# A minibinder against a Capnocytophaga thioesterase domain-containing protein

The starting design is a 64-residue, three-helix minibinder modelled against a thioesterase domain-containing protein from Capnocytophaga. All structures and effects on binding here are computed, not measured.

Starting design: SLSEEEAEEDAQLMARFYEEMKEKPERGEVANLEVAQQYLDHMEKAAENGDPFLAFLTYLAFMN

Target: MNKQDLQQKWDTLPENNLMRLWQMEIAEVGEDYLVMTMPVTDKVTQIDGVLHGGATLALAETAGSVAAFLLHRKPNEQIRGIELSANHLRSGKIGDTLFATAKCINAGRTLQLWEINITNQDNKLISYCKFTTIKI

Predicted complex (target, then binder):
Amino acid sequence: MNKQDLQQKWDTLPENNLMRLWQMEIAEVGEDYLVMTMPVTDKVTQIDGVLHGGATLALAETAGSVAAFLLHRKPNEQIRGIELSANHLRSGKIGDTLFATAKCINAGRTLQLWEINITNQDNKLISYCKFTTIKI
Amino acid sequence: SLSEEEAEEDAQLMARFYEEMKEKPERGEVANLEVAQQYLDHMEKAAENGDPFLAFLTYLAFMN
Repeated sequence: MNKQDLQQKWDTLPENNLMRLWQMEIAEVGEDYLVMTMPVTDKVTQIDGVLHGGATLALAETAGSVAAFLLHRKPNEQIRGIELSANHLRSGKIGDTLFATAKCINAGRTLQLWEINITNQDNKLISYCKFTTIKI
Repeated sequence: SLSEEEAEEDAQLMARFYEEMKEKPERGEVANLEVAQQYLDHMEKAAENGDPFLAFLTYLAFMN
């Protein structure tokens, strides 16, 4: 399934969900990675115009969840996120675009560990994230 | 290119997504019943079309 097909399905979602309200989009899908974007708008910034770290984590969790379903799921497997952590290394600001690149670092029978690098439009690292999913 | 068995396994998964989503408004655990019904209708359509990725996205948006 290519990026255009995935984005088309993404765009059919009803309104009133975080992913649509914060304008998260699927930007790229590879064989072993997924990239999602989120613009830094006043909906995700603190009063001083700086990106809220929690909004970055919401993007990371979404990217990791979509990646897990697309890249490491077998039929009838349900996948659930159970741990998310981040190191915030650089400030994001209004006008930036965030790129969340999710890659599976390790896949056991039951658990998958995801590395999710959040970068800006200049490819500078904003946050380094880890996300754990479990197959049920 | 999925086998018939794999398609049936994904149909079972989508049915579980639907049942989990349906329980929320039945228990009064949603902020907006009209919006919740839109998501339930969207999930039902995804399941009818055999589209597990759309079902997953619908589930993810509803539950998270």

Binder helix 1 follows the target's loop from Arg73 to Glu77, and helix 2 meets the stretch from Thr12 to Asn17. Helix 3 lays mostly hydrophobic side chains against the target helices bearing Lys9 and Phe69.

## Helices 1 and 3 around target Phe69 and Pro75

Mutating binder aspartate 51 to phenylalanine and phenylalanine 56 to leucine is predicted to make binding much weaker. In the starting design, Asp51 forms a salt bridge with target Lys9, and Phe56 covers target Ser65, Val66 and Phe69. The variant cannot be placed reliably, perhaps because it gives up both a charge pair and a broad ring.

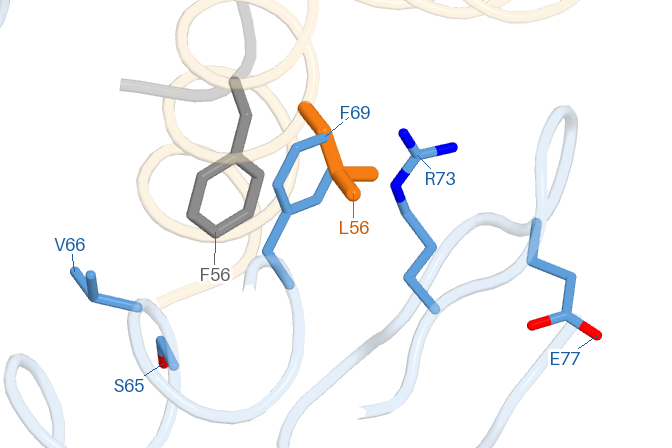
Phenylalanine 56 to leucine, overlaid on the earlier pose near target Ser65, Val66 and Phe69, with the old side chain gray, the new one orange and target residues blue. The close-ups each come from a single predicted structure, whose polar contacts are dashed; the text counts only contacts that most of the models share.

On this prediction, glutamate 6 to glycine with aspartate 10 to alanine would make binding far weaker. Both original residues touch target Pro75, and Asp10 also pairs with target Arg73 and hydrogen-bonds to the Asn76 backbone. No dependable complex emerges. Alanine cannot replace those polar links, and glycine may loosen the helix.

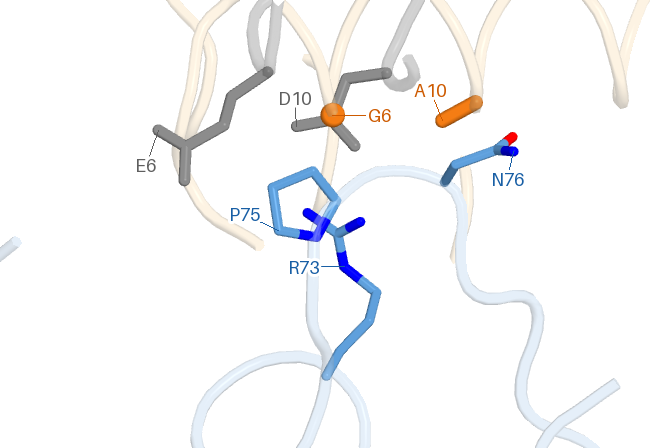
Aspartate 10 to alanine and glutamate 6 to glycine, overlaid on the earlier pose beside target Arg73, Pro75 and Asn76.

Following glutamate 9 to leucine and proline 52 to valine, the modelled complex is more stable. Leu9 keeps the glutamate's contacts with target Pro75 and Asn76, while Val52 rests against target Phe69, which proline only grazed. Added nonpolar contact could explain the gain, though neither mutation is tested alone. Both carry forward in the best design so far.

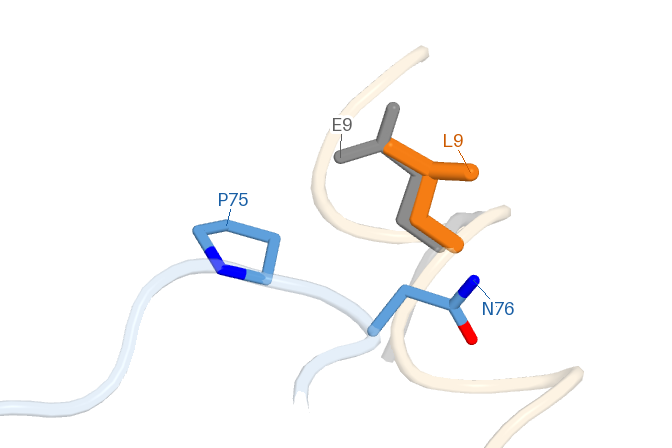
Glutamate 9 to leucine beside target Pro75 and Asn76.

The predicted effect of leucine 13 to phenylalanine with alanine 61 to arginine is strongly detrimental. Binder Leu13 fits among target Phe69, Asn76, Glu77 and Gln78, and Ala61 sits against target Asn17. The larger replacements may crowd these sites, but the variant's placement is too uncertain to tell.

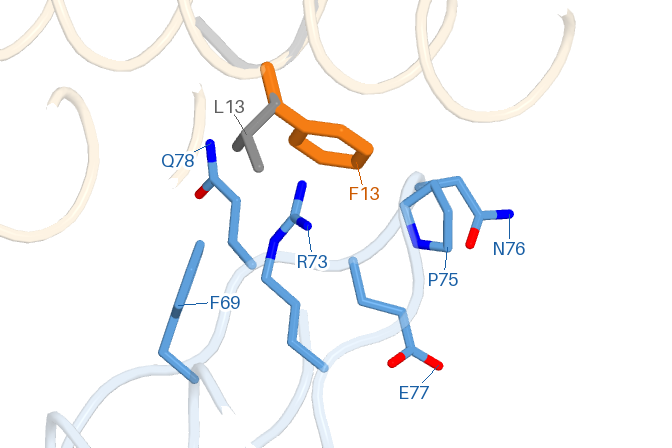
Leucine 13 to phenylalanine among target Phe69, Asn76, Glu77 and Gln78.

For leucine 9 to phenylalanine, aspartate 51 to glutamate and phenylalanine 56 to lysine together, the computed call is highly unfavorable. No trustworthy arrangement is found. Glu51 retains the charge that suits target Lys9, so likelier causes are a charged lysine against target Val66 and Phe69, or extra bulk beside Pro75.

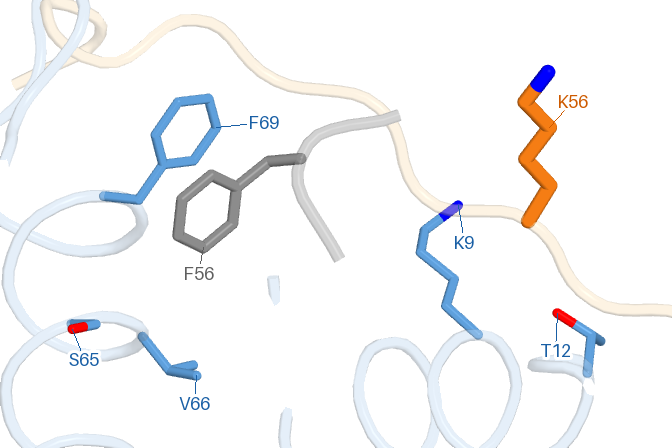
Phenylalanine 56 to lysine, overlaid on the earlier pose near target Ser65, Val66 and Phe69.

The expected effect of leucine 13 to glutamine, phenylalanine 56 to leucine and leucine 60 to isoleucine is that binding gets much weaker. The variant has no reliable docked position. It puts a polar group at a packed site, removes the ring beside target Phe69, and alters the branching of the side chain facing target Met19 and Ser65. Any of these could contribute.

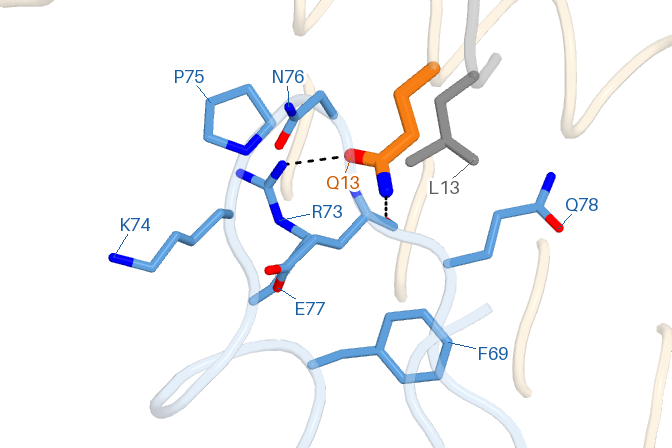
Leucine 13 to glutamine near target Phe69, Asn76, Glu77 and Gln78.

As modelled, leucine 9 to asparagine, aspartate 10 to tryptophan and phenylalanine 53 to leucine would make binding weaker. Asn9 still meets target Pro75 and Asn76. Trp10 lies against target Phe69, Arg73 and Pro75 but lacks the aspartate's salt bridge and hydrogen bond, and Leu53 trades target Leu70 for Leu6. Binder Leu13 also loses much of its packing, suggesting that helix 1 sits less well.

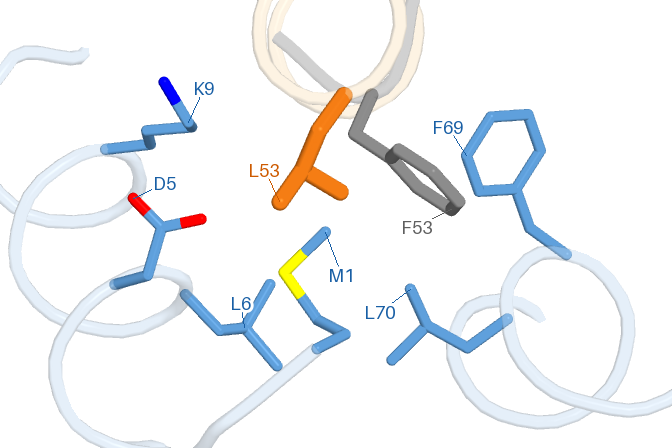
Phenylalanine 53 to leucine among target Met1, Leu6, Lys9, Phe69 and Leu70.

## Helices 2 and 3 along the target's N-terminal region

Following tyrosine 39 to leucine and histidine 42 to tryptophan, the predicted complex is less stable. Leu39 still touches target Pro14, and Trp42 still touches Thr12 and Pro14. However, the hydrogen bonds to target Thr12, Asn17 and the Pro14 backbone disappear, which suggests that this patch needs polar partners as well as packing.

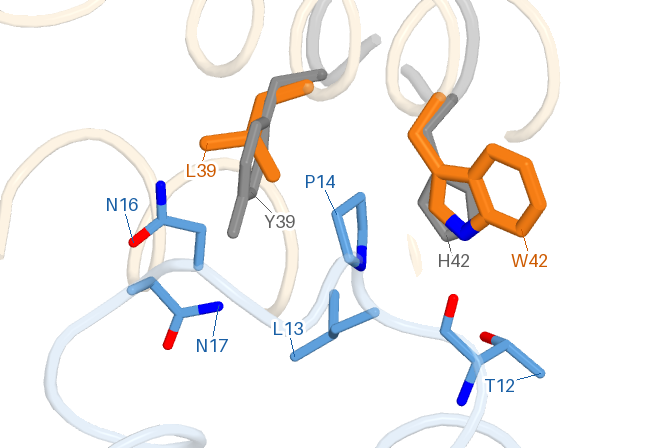
Histidine 42 to tryptophan and tyrosine 39 to leucine along target Thr12, Pro14 and Asn17.

The computed effect of phenylalanine 53 to aspartate with leucine 54 to phenylalanine is severely detrimental. Phe53 spans target Met1, Lys9, Phe69 and Leu70, whereas Asp53 reaches only Leu70. Phe54 adds contact with target Leu13, but binder Arg16 loses its hydrogen bonds to target Asn76. A short, charged side chain at a largely hydrophobic site is a plausible cause.

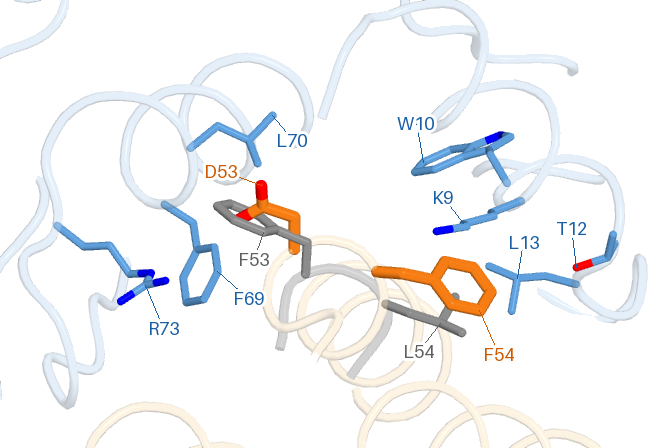
Phenylalanine 53 to aspartate and leucine 54 to phenylalanine near target Lys9, Leu13, Phe69 and Leu70.

For valine 52 to tyrosine with alanine 61 to valine, the prediction is very unfavorable. Tyr52 only brushes target Phe69, while Val61 reaches target Met19 as well as Asn17. On helix 1, Leu9 leaves target Pro75 and Leu13 leaves target Phe69 and Glu77, so the added bulk may shift the whole binder.

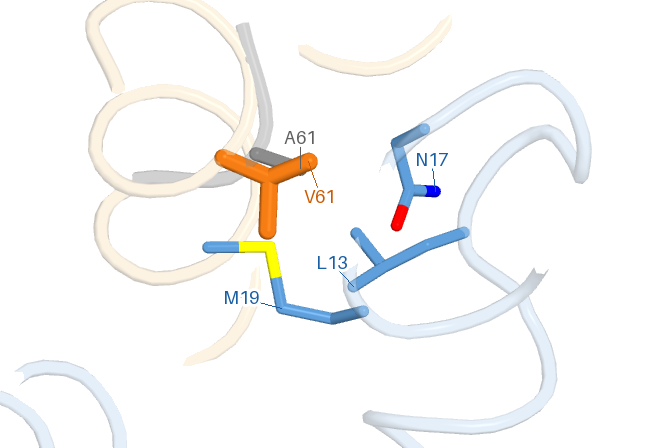
Alanine 61 to valine beside target Leu13, Asn17 and Met19.

Tyrosine 39 to histidine with lysine 45 to glutamate is expected to make binding stronger. His39 keeps the contact with target Pro14 and the hydrogen bond to Asn17, though not the bond to the Pro14 backbone. Position 45 has no lasting contact before or after. Elsewhere, binder His42, Phe53 and Leu57 pick up target Leu13, Leu6 and Val66, respectively, so a closer overall fit may be responsible. Both mutations join the best design so far.

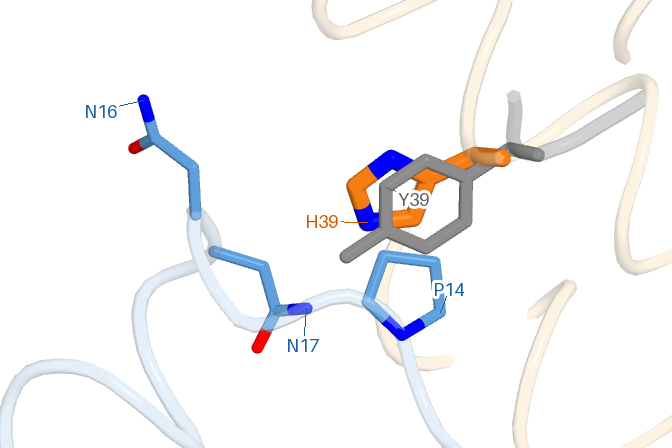
Tyrosine 39 to histidine beside target Pro14, Asn16 and Asn17.

## The target's Pro14 and Pro75 loops and the surface between them

On this prediction, leucine 13 to asparagine and leucine 60 to histidine would greatly weaken binding. Asn13 exchanges the leucine's packing for a hydrogen bond to the target's Pro75 backbone, and His60 keeps target Met19 but loses Ser65. Binder Asp10 and Arg16 also lose their hydrogen bonds to target Asn76. The new bond apparently cannot offset these losses.

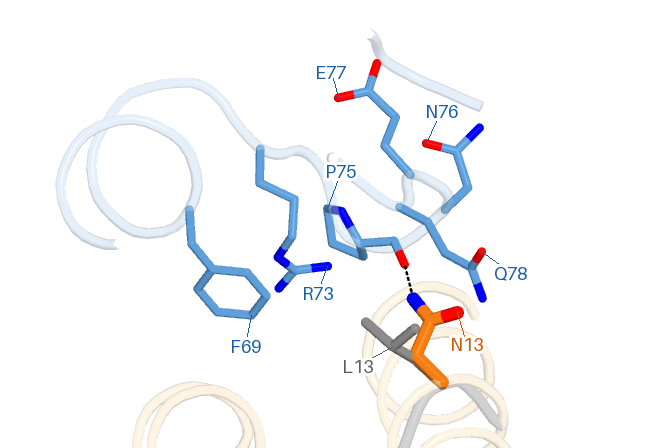
Leucine 13 to asparagine near target Phe69, Pro75, Asn76 and Gln78.

Following leucine 9 to glutamate, histidine 42 to asparagine and threonine 58 to serine, the modelled complex is far less stable. Its geometry is too uncertain to show why. Glu9 is tolerated in the starting design and Thr58 hardly reaches target Leu13, so losing the histidine ring along target Thr12 to Pro14 may matter, though it is not isolated.

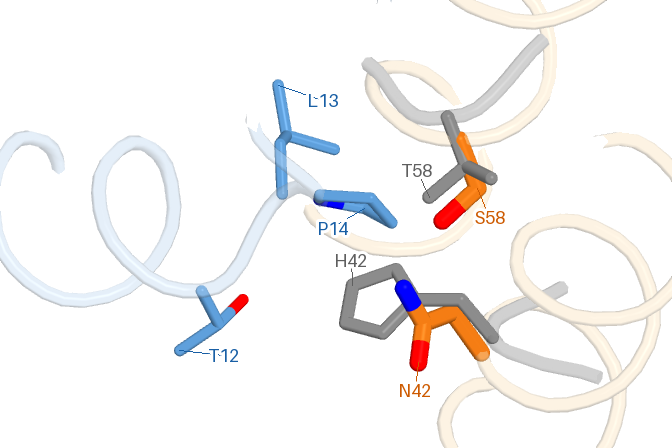
Histidine 42 to asparagine and threonine 58 to serine beside target Thr12, Leu13 and Pro14.

The predicted effect of histidine 39 to asparagine with histidine 42 to tyrosine is strongly detrimental. Tyr42 preserves the histidine's contacts and hydrogen-bonds to the target's Thr12 backbone. Asn39, however, leaves target Pro14 and Asn17 to bond with Asn16. That shift may contribute, as may binder Leu57 parting from target Lys9 and Val66.

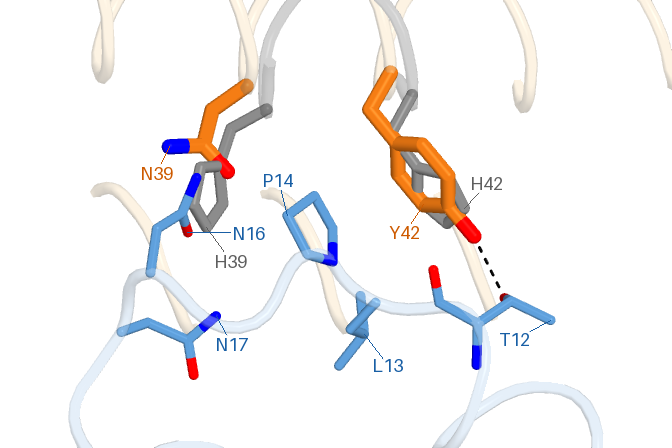
Histidine 42 to tyrosine and histidine 39 to asparagine along target Thr12, Pro14, Asn16 and Asn17.

For phenylalanine 17 to methionine, glutamine 38 to glutamate and methionine 43 to phenylalanine, the computed call is favorable. Met17 contacts target Phe69, whereas Phe17 met Gln78, and Glu38 settles against target Pro14, which glutamine only skimmed. Phe43 makes no persistent target contact, so any effect it has is probably indirect. The contributions cannot be separated, and all three mutations carry forward.

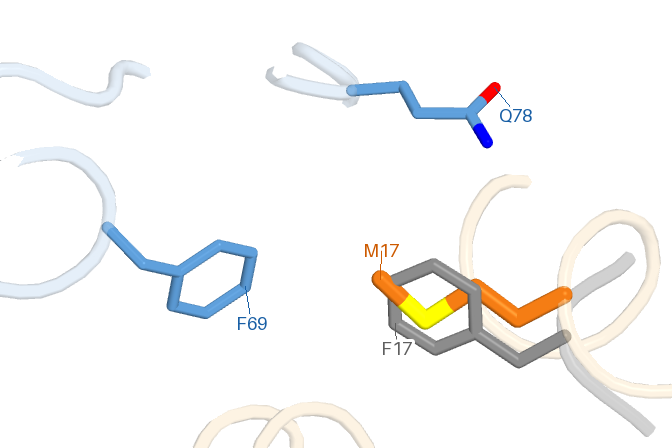
Phenylalanine 17 to methionine beside target Phe69 and Gln78.

With aspartate 10 to lysine, valine 52 to methionine and leucine 60 to phenylalanine, the expected effect is that binding gets much weaker. Phe60 extends to target Thr62 and Phe69, but Met52 loses Phe69 and Lys10 keeps none of the aspartate's contacts, possibly because target Arg73 repels it. Binder Arg16 also ends up near the like-charged target Arg80.

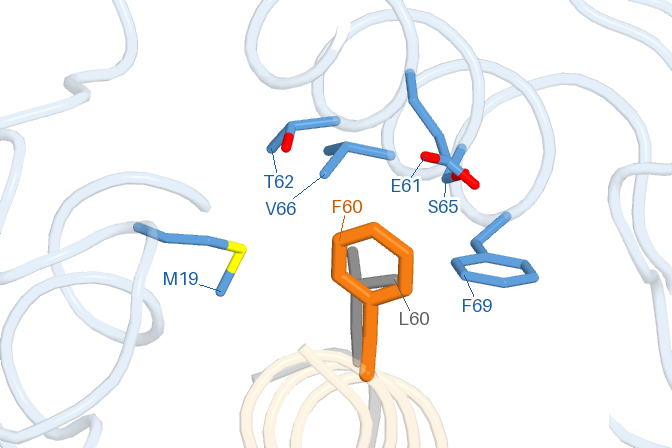
Leucine 60 to phenylalanine among target Met19, Thr62, Ser65 and Phe69.

## The whole interface

The best design overall combines glutamate 9 to leucine, phenylalanine 17 to methionine, glutamine 38 to glutamate, tyrosine 39 to histidine, methionine 43 to phenylalanine, lysine 45 to glutamate and proline 52 to valine. It is predicted to bind far better than the start. Its interface is modelled with confidence and includes a salt bridge from the unchanged binder Glu20 to target Arg80.

Final design: SLSEEEAELDAQLMARMYEEMKEKPERGEVANLEVAQEHLDHFEEAAENGDVFLAFLTYLAFMN

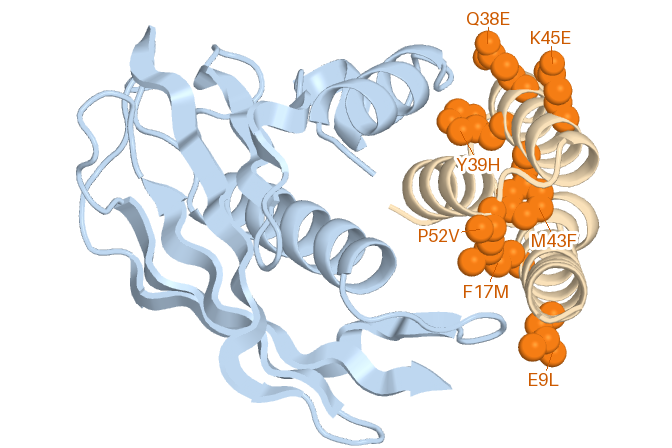
The final complex, with the target pale blue, the binder pale orange and side chains that differ from the start as orange spheres.

Because every variant combines mutations, preferences at single positions are inferences. On helix 1, the predictions favor an acidic Asp10 facing target Arg73, a medium-sized hydrophobic Leu13, and Arg16 hydrogen-bonding to target Asn76, with nonpolar Leu9 and Met17 alongside. On helix 2, they favor histidines at 39 and 42, which lie against target Pro14 while hydrogen-bonding to Asn17 and Thr12. Just before helix 3, Asp51 pairs with target Lys9, and the binder's Val52, Phe53, Phe56, Leu57 and Leu60 then supply the hydrophobic center.

The predictions argue against removing the acid at binder position 10, putting polar or aromatic residues at 13, or giving up hydrogen bonding at 39 and 42. They also disfavor charged or smaller replacements for the rings at 53 and 56, bulky residues at 52, and enlarging the alanine at 61.